# Nanobody interface with a bacterial helix-turn-helix transcriptional regulator

Target, a bacterial helix-turn-helix transcriptional regulator: MYTPKSNQSKLAQADAPTQLIGVAQTMRIIGGKWKMVILAQLREEPRRFSSLQRAVPGITQRMLTLQLRELEADGLVVRTVYRQVPPRVDYALTPLGQSLLPVLNEMQWWGDAYATRAGRGKRTPQ

Starting nanobody, numbered sequentially along the chain: QVQLQESGGGLVQAGGSLRLSCAASGSIRYILQTDWDRQAPGKQRELVATIFSSGKTKYADSVKGRFTISRDNAKNTVYLQMNSLKPEDTAVYYCNAQILLSSGIADEYWGQGTQVTVSS

Folding the sequences together gives this model.
Amino acid sequence: MYTPKSNQSKLAQADAPTQLIGVAQTMRIIGGKWKMVILAQLREEPRRFSSLQRAVPGITQRMLTLQLRELEADGLVVRTVYRQVPPRVDYALTPLGQSLLPVLNEMQWWGDAYATRAGRGKRTPQ
Amino acid sequence: QVQLQESGGGLVQAGGSLRLSCAASGSIRYILQTDWDRQAPGKQRELVATIFSSGKTKYADSVKGRFTISRDNAKNTVYLQMNSLKPEDTAVYYCNAQILLSSGIADEYWGQGTQVTVSS
């Protein structure tokens, strides 16, 4: 009979390496298909919902609503209300959201460089 | 609890220059956007210039090349440098800002306005 000689690893705790903790936290907040693209669209100026949806190809209204709600909950995006007639609501980066822009820039640079290398092997039927 | 206060208006001859200031005070966490609007007597209010938190600026066609919007984040102050002034620039100038409060709420605020008069 297989006897459990394994110690109780539940009692042993090892802290994750510091660099892995930070990366894991970042991915929890901005991971997934849509959040980084939405944040990038807010880089220059606030945008209303319909403008964001047009700027993010393939996103549904339902998905954009959910993504914006999560970004607000994480403190990266805030809604602003203009008290004009008719009322206007924009989404804007908070200071925390803006602090991600250098990270987004580096990810964009790397992704562009990667796509260039991957494209070098392609025949271009253009 | 947030107040915007404009200053720097006055009387100036055509071709002259003025610098308007819009100072924000109160429980401000961050200024998301600031606009300068103007309204001449009997005319509709007109957007003149915008500065976003990113630093991006936009201008009305009528002022491009003559007006420059800028800001000093340490002072929570936005400036409008108005050069090559013309009589048609005569108006009350208002600042308007979208401000993230320390409470975490963002809202719109307006200043009281400052008179700019350009004599021929």

All structures and binding effects here were computed, and none was measured experimentally.

## CDR3 and the target's Tyr82

The first variant combined p.Gln98Val and p.Glu108Lys in the binder's CDR3. Both original residues lay against target Tyr82, and Glu108 also hydrogen-bonded to the backbone of target Arg83. Binding was expected to be weaker than that of the starting design, which remained the incumbent. No reliable complex emerged. A lysine near an arginine may have been repelled, but the replacements were not tested separately.

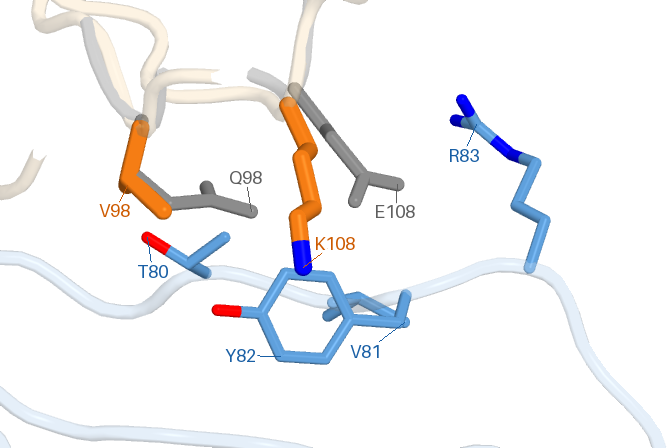
Binder p.Gln98Val and p.Glu108Lys near target Thr80, Tyr82 and Arg83, with old side chains in gray, new ones in orange and target residues in blue. Each close-up shows one of several predicted models, with close polar atoms joined by dashes; the discussion ignores those that don't recur across predictions.

Next, p.Gln98Met alone changed the glutamine resting on target Tyr82. The variant was predicted to outperform the incumbent and took its place. Met98 reached target Thr80 as well as Tyr82, probably because its flexible, nonpolar chain could spread along the strand. The backbone of binder Glu108 gained a hydrogen bond to target Arg83, while binder Leu100 eased away from target Pro95.

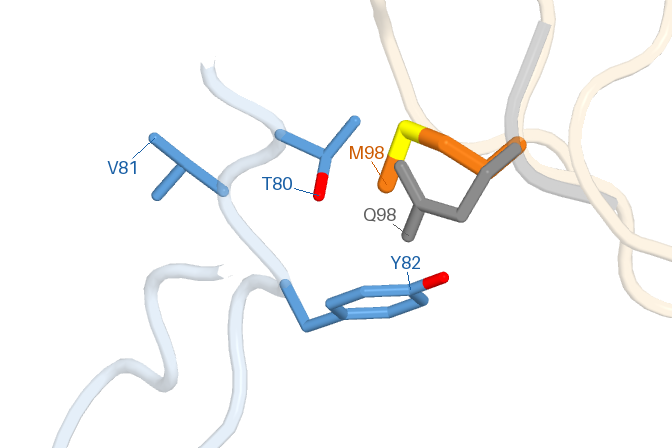
Binder p.Gln98Met beside target Thr80, Val81 and Tyr82.

## CDR1, CDR3 and the target's strands

The pair p.Leu32Ile and p.Ala106Met altered a CDR1 leucine that sat against target Val78 and a CDR3 alanine that grazed target Val78, Arg79 and Thr80. Predicted recognition of the target was far poorer, and both were dropped. The binder could not be placed with confidence. Methionine may have needed more room than the alanine's site offered, though this pair could not settle the cause.

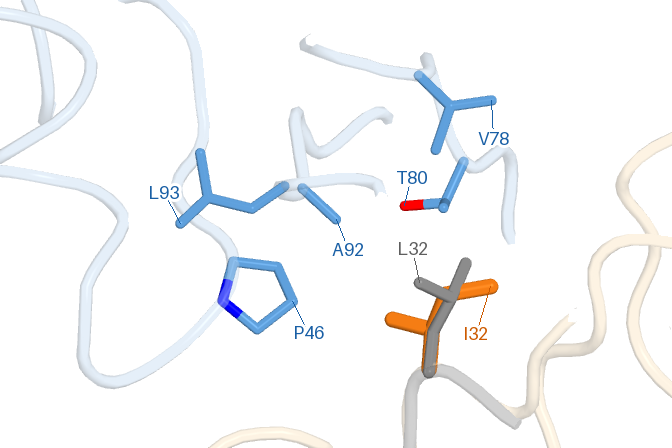
Binder p.Leu32Ile, overlaid on the earlier design's pose, near target Val78, Thr80 and Ala92.

The replacement p.Gln33Tyr changed a CDR1 glutamine that hydrogen-bonded to target Tyr82. It greatly reduced predicted affinity and was not kept. With no dependable pose to inspect, one could only infer that a large, rigid ring fitted badly where a flexible amide had been.

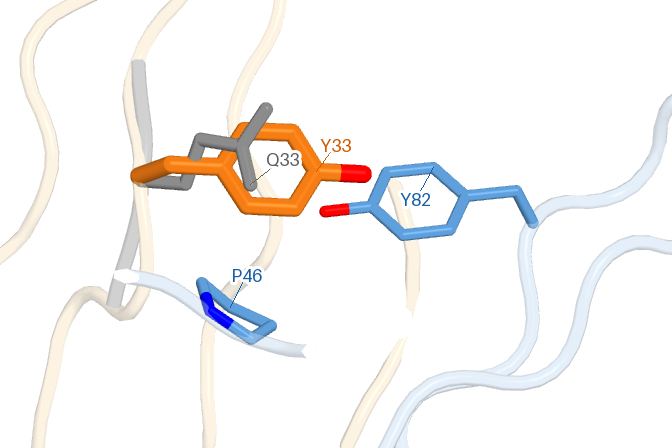
Binder p.Gln33Tyr, overlaid on the earlier design's pose, with target Pro46 and Tyr82.

In CDR3, p.Gly104Leu added a side chain to a glycine that only brushed target Val78. The modelled binder was likely looser than the incumbent, which stayed. Leu104 made no more of Val78 than glycine had, so the contacts did not explain the loss. The loop may have needed glycine's backbone freedom.

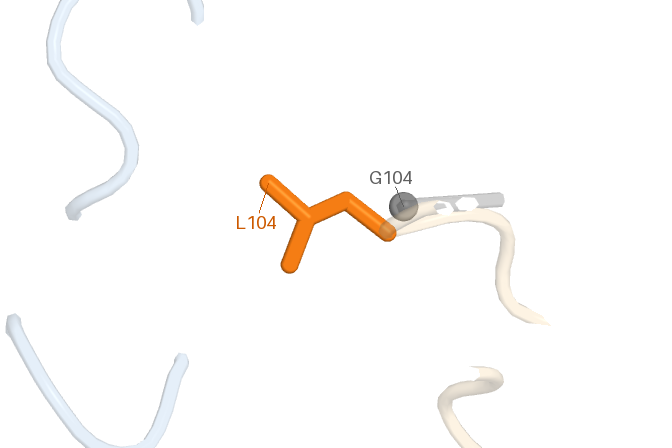
Binder p.Gly104Leu, with no target residue close enough to be drawn.

The following variant paired p.Leu32Ile with p.Leu100Tyr. Binder Leu32 rested on target Val78, while Leu100 only skimmed target Val78 and Pro95. Binding was expected to be stronger than the incumbent's, and both were carried forward. Ile32 shifted to target Ala92, Tyr100 lay across target Val78, Thr94 and Pro95, and binder Ala106 settled against Val78. The broad ring plausibly covered this largely nonpolar patch better, although credit belonged to the pair. Since Ile32 was tolerated here, Met106 became the likelier cause of the earlier loss.

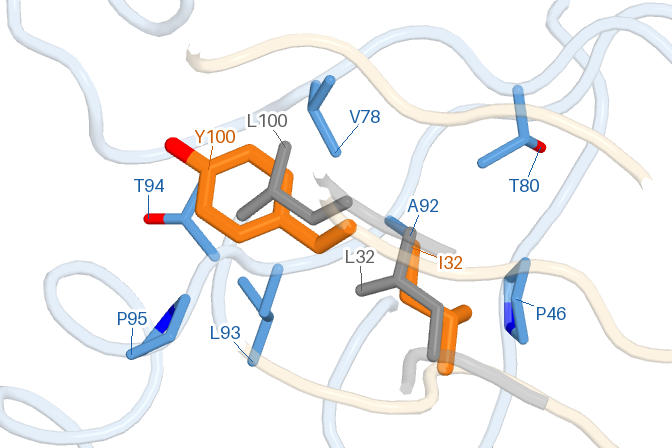
Binder p.Leu32Ile and p.Leu100Tyr among target Val78, Ala92, Thr94 and Pro95.

## CDR2 at the acidic loop and CDR3 at Val78

In the p.Ser54Tyr and p.Tyr100Trp variant, both side chains grew. Binder Ser54 had nestled against target Glu44 and hydrogen-bonded to its backbone, and Tyr100 had covered target Val78, Thr94 and Pro95. The incumbent was predicted to remain by far the better binder. The variant gave no trustworthy complex. Either ring could have crowded a site already filled, and tyrosine would have moved the hydroxyl at position 54 well away from where serine held it.

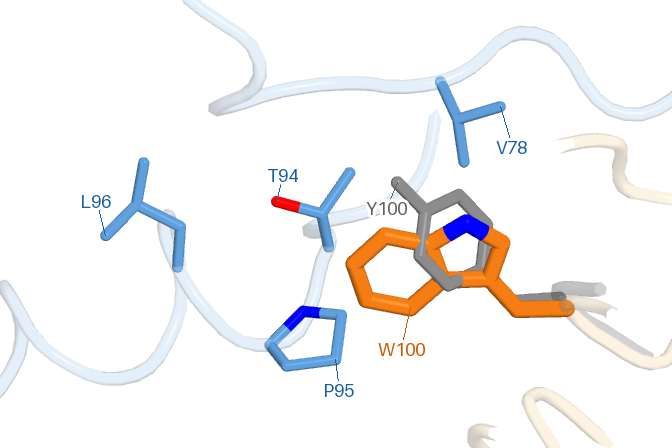
Binder p.Tyr100Trp, overlaid on the earlier design's pose, near target Val78, Thr94 and Pro95.

Then came p.Phe52Arg with p.Ile105Met. Binder Phe52 lay on target Glu45 and Pro46, whereas Ile105 had only glancing contact with target Val78. Predicted recognition was much poorer, and neither was retained. The binding mode became uncertain. Arginine might seem suited to an acidic loop, but its charge may not have made up for losing a flat ring against proline. An effect of Met105 could not be excluded.

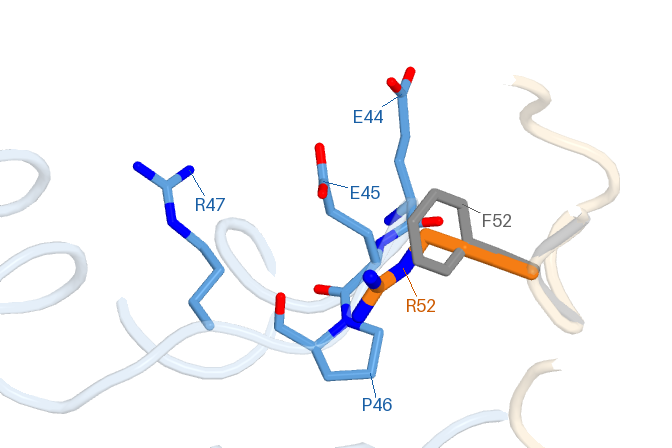
Binder p.Phe52Arg, overlaid on the earlier design's pose, near target Glu44, Glu45, Pro46 and Arg47.

The replacements p.Ser54Arg and p.Ala106Leu changed the serine bonded to the backbone of target Glu44 and the alanine touching target Val78. Together they sharply reduced predicted affinity and were discarded. Again no pose was convincing. Every enlargement at binder positions 54 and 106 had fared badly, suggesting cramped sites, though each had come with another replacement.

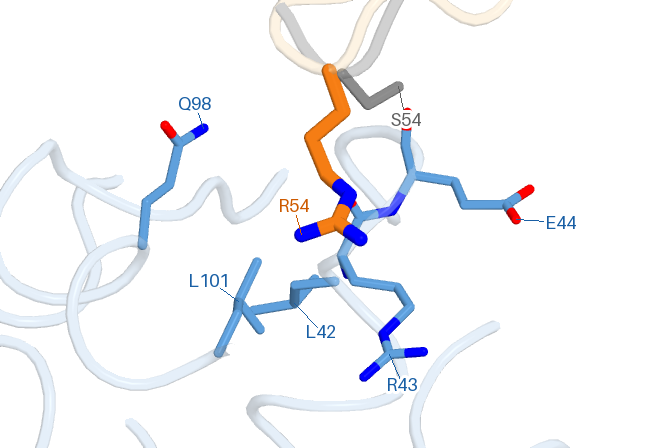
Binder p.Ser54Arg, overlaid on the earlier design's pose, near target Arg43, Glu44 and Gln98.

## CDR3 along Thr80, Tyr82 and Arg83

The next variant carried p.Asn96His and p.Met98Ser. Binder Asn96 had no stable contact with the target, and Met98 leaned on target Thr80 and Tyr82. The modelled binder was likely tighter and became the incumbent. His96 now met Tyr82, and Ser98 hydrogen-bonded to Thr80. Binder Glu108 added close contact and a salt bridge with target Arg83, while binder Gln33 lost its hydrogen bond to Tyr82. The replacements seemed to divide methionine's job, with a ring for the target's tyrosine and a hydroxyl for its threonine, but their separate contributions were unknown.

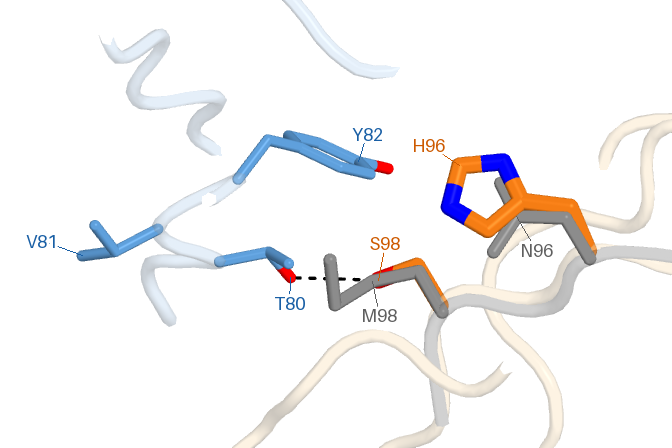
Binder p.Asn96His and p.Met98Ser facing target Thr80, Val81 and Tyr82.

With p.Glu108Trp, an aromatic residue replaced the glutamate that touched target Tyr82 and held target Arg83 through close contact, hydrogen bonds and a salt bridge. Binding was expected to be weaker, so the incumbent stood. Trp108 kept only the Tyr82 contact. Binder Ala106 reached target Thr80, but binder Ser98 lost its hydrogen bond there. A large nonpolar surface was apparently a poor trade for the polar hold on Arg83.

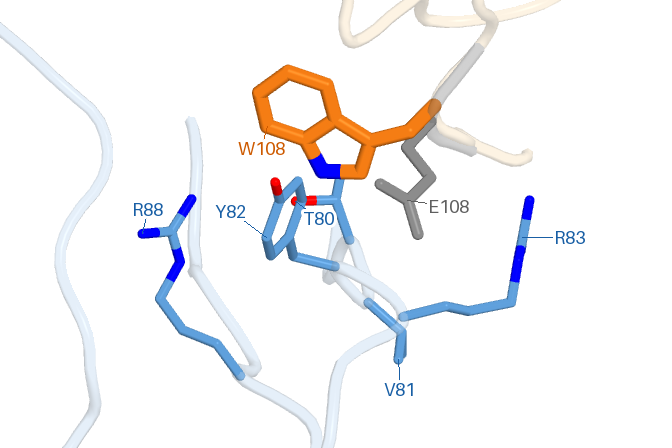
Binder p.Glu108Trp near target Tyr82, Arg83 and Arg88.

## CDR1 at the Pro95 helix and CDR3 at Thr80

The pair p.Tyr30His and p.Ser98Pro involved separate sites. Binder Tyr30 lay against target Pro95 and Gln98 and hydrogen-bonded to the latter, while binder Ser98 bonded to target Thr80. The incumbent was predicted to bind far better and was retained. The variant had no credible placement on the target. Proline lacks serine's hydroxyl and constrains the backbone, so it may have distorted CDR3, although the smaller, more polar His30 could also have contributed.

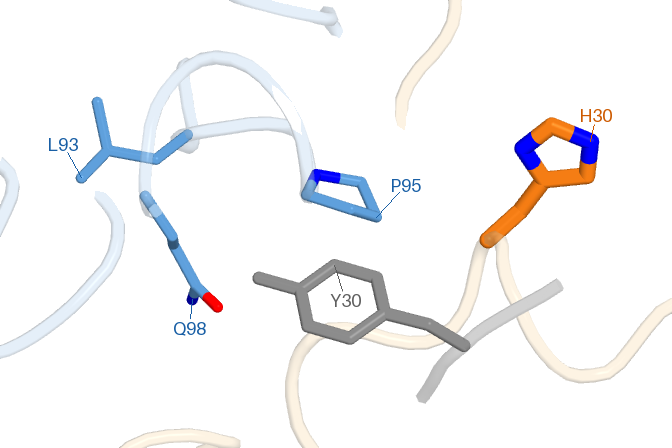
Binder p.Tyr30His, overlaid on the earlier design's pose, near target Leu93, Pro95 and Gln98.

On its own, p.Tyr30Met replaced the same tyrosine at target Pro95 and Gln98. Predicted recognition was better, and the variant became the incumbent. Met30 gave up the hydrogen bond but kept contact with both residues and extended to target Thr94. Binder Lys56 also came to rest on target Glu44. A pliable, nonpolar fit at the start of this helix seemed to matter more than the bond.

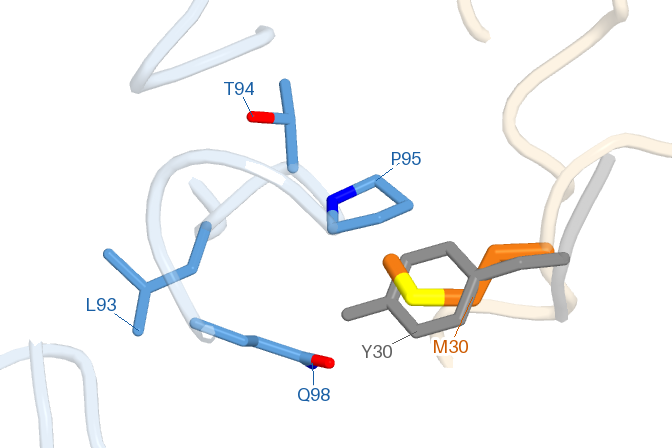
Binder p.Tyr30Met against target Thr94, Pro95 and Gln98.

## The charged contacts of CDR2 and CDR3

The replacement p.Lys56Tyr removed a CDR2 lysine that lay along target Glu44 and formed salt bridges with target Glu44 and Glu45. It reduced predicted affinity and was not adopted. Tyr56 still touched Glu44 but could not pair with either charge, which probably explained the loss.

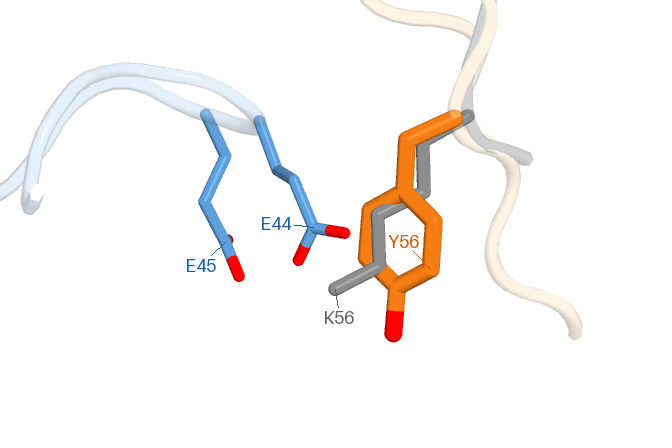
Binder p.Lys56Tyr beside target Glu44 and Glu45.

The variant with p.Lys58Arg and p.Ser98Thr changed a lysine salt-bridged to target Glu45 and the serine hydrogen-bonded to target Thr80. The modelled binder was likely on par with the incumbent, which stayed. Arg58 preserved the salt bridge. Thr98 touched target Thr80 and Tyr82 and moved its hydrogen bond to Tyr82, apparently an even exchange.

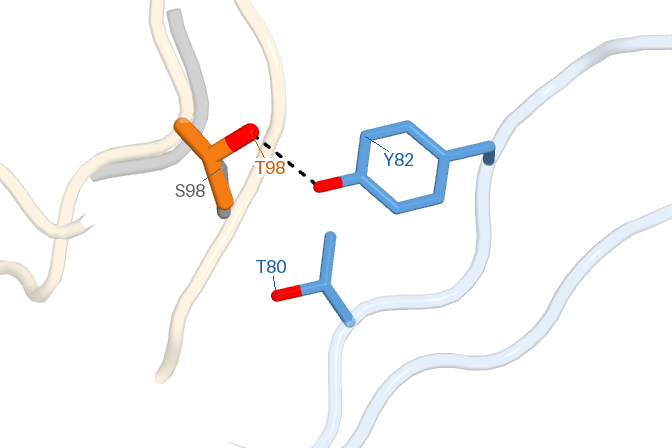
Binder p.Ser98Thr with target Thr80 and Tyr82.

Next, p.Glu108Phe revisited the glutamate that contacted target Tyr82 and was bonded and salt-bridged to target Arg83. Binding was expected to be much weaker than the incumbent's, and the replacement was dropped. Phe108 lay against Arg83 without any of the polar bonds, and neither it nor binder His96 kept contact with Tyr82. Together with the tryptophan and lysine variants, this suggested that the position needed its negative charge.

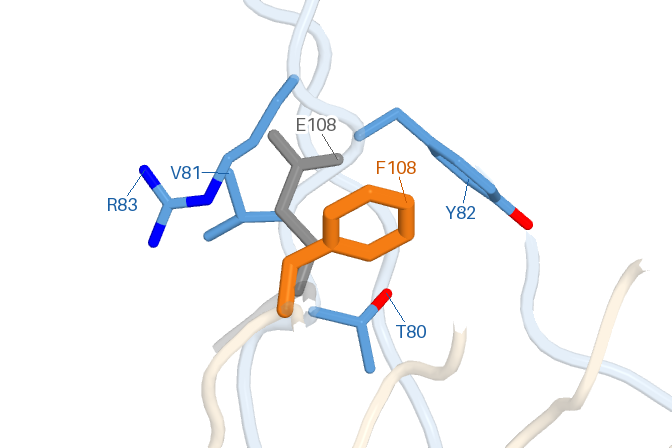
Binder p.Glu108Phe near target Thr80, Tyr82 and Arg83.

The pair p.Phe52Tyr and p.Lys56Arg altered the ring on target Glu45 and Pro46 and the lysine bridging target Glu44 and Glu45. The variant was predicted to match the incumbent and did not displace it. Tyr52 kept the ring's contacts and added a hydrogen bond to Glu45, while Arg56 retained only the Glu45 salt bridge. The gain and loss may have offset each other, or keeping a ring and a positive charge may have been enough.

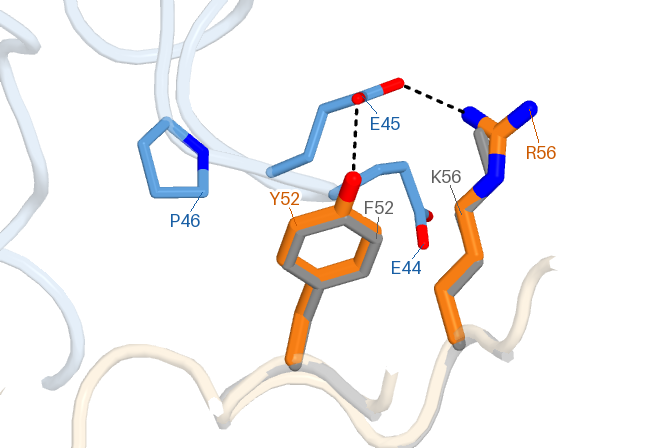
Binder p.Phe52Tyr and p.Lys56Arg at target Glu44, Glu45 and Pro46.

Tested alone, p.Lys58Arg changed the lysine paired with target Glu45. Predicted recognition was intact but no better, so the incumbent kept its lysine. Arg58 formed the same salt bridge, suggesting that either basic residue served. This also implied that Thr98 had been roughly neutral in the earlier pairing.

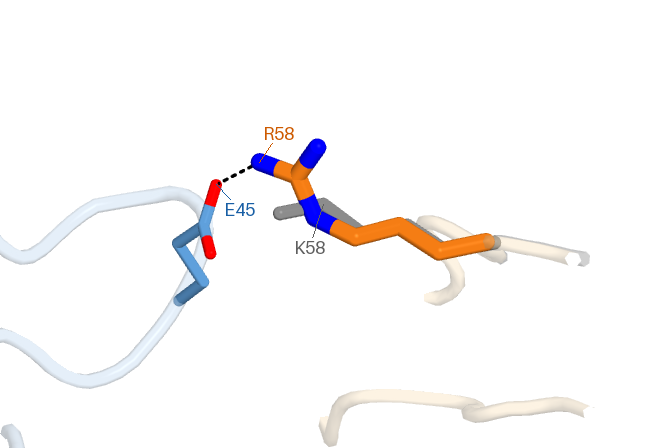
Binder p.Lys58Arg beside target Glu45.

## The whole interface

The best design carried p.Tyr30Met, p.Leu32Ile, p.Asn96His, p.Gln98Ser (by way of methionine) and p.Leu100Tyr. It was predicted to bind far better than the starting nanobody, with a confidently modelled interface.

Final nanobody: QVQLQESGGGLVQAGGSLRLSCAASGSIRMIIQTDWDRQAPGKQRELVATIFSSGKTKYADSVKGRFTISRDNAKNTVYLQMNSLKPEDTAVYYCHASIYLSSGIADEYWGQGTQVTVSS

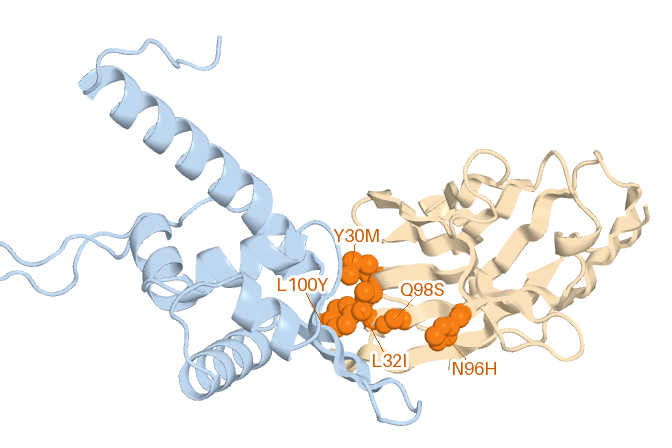
The final complex, with the target in pale blue, the binder in pale orange and side chains that differ from the start as orange spheres.

At the target's acidic loop, the predictions favored a ring at binder position 52 over target Glu45 and Pro46, and basic residues at binder positions 56 and 58 facing the glutamates. Small binder Ser54 reached the backbone of target Glu44, and binder Ser53 hydrogen-bonded to target Gln98.

Across target Val78, Ala92, Thr94 and Pro95, they favored nonpolar coverage from binder Met30, Ile32, Tyr100 and the small Ala106. Along target Thr80 and Tyr82, they favored binder His96 together with serine or threonine at position 98. Target Arg83 was met by acidic binder Asp107 and Glu108, and every variant that replaced Glu108 was predicted to bind worse.

The predictions argued against aromatic residues at binder positions 33, 56 and 108, and against leucine at 104. Less certainly, because these came in pairs, they disfavored bulk at binder positions 54 and 106, arginine at 52, proline at 98, tryptophan at 100 and lysine at 108.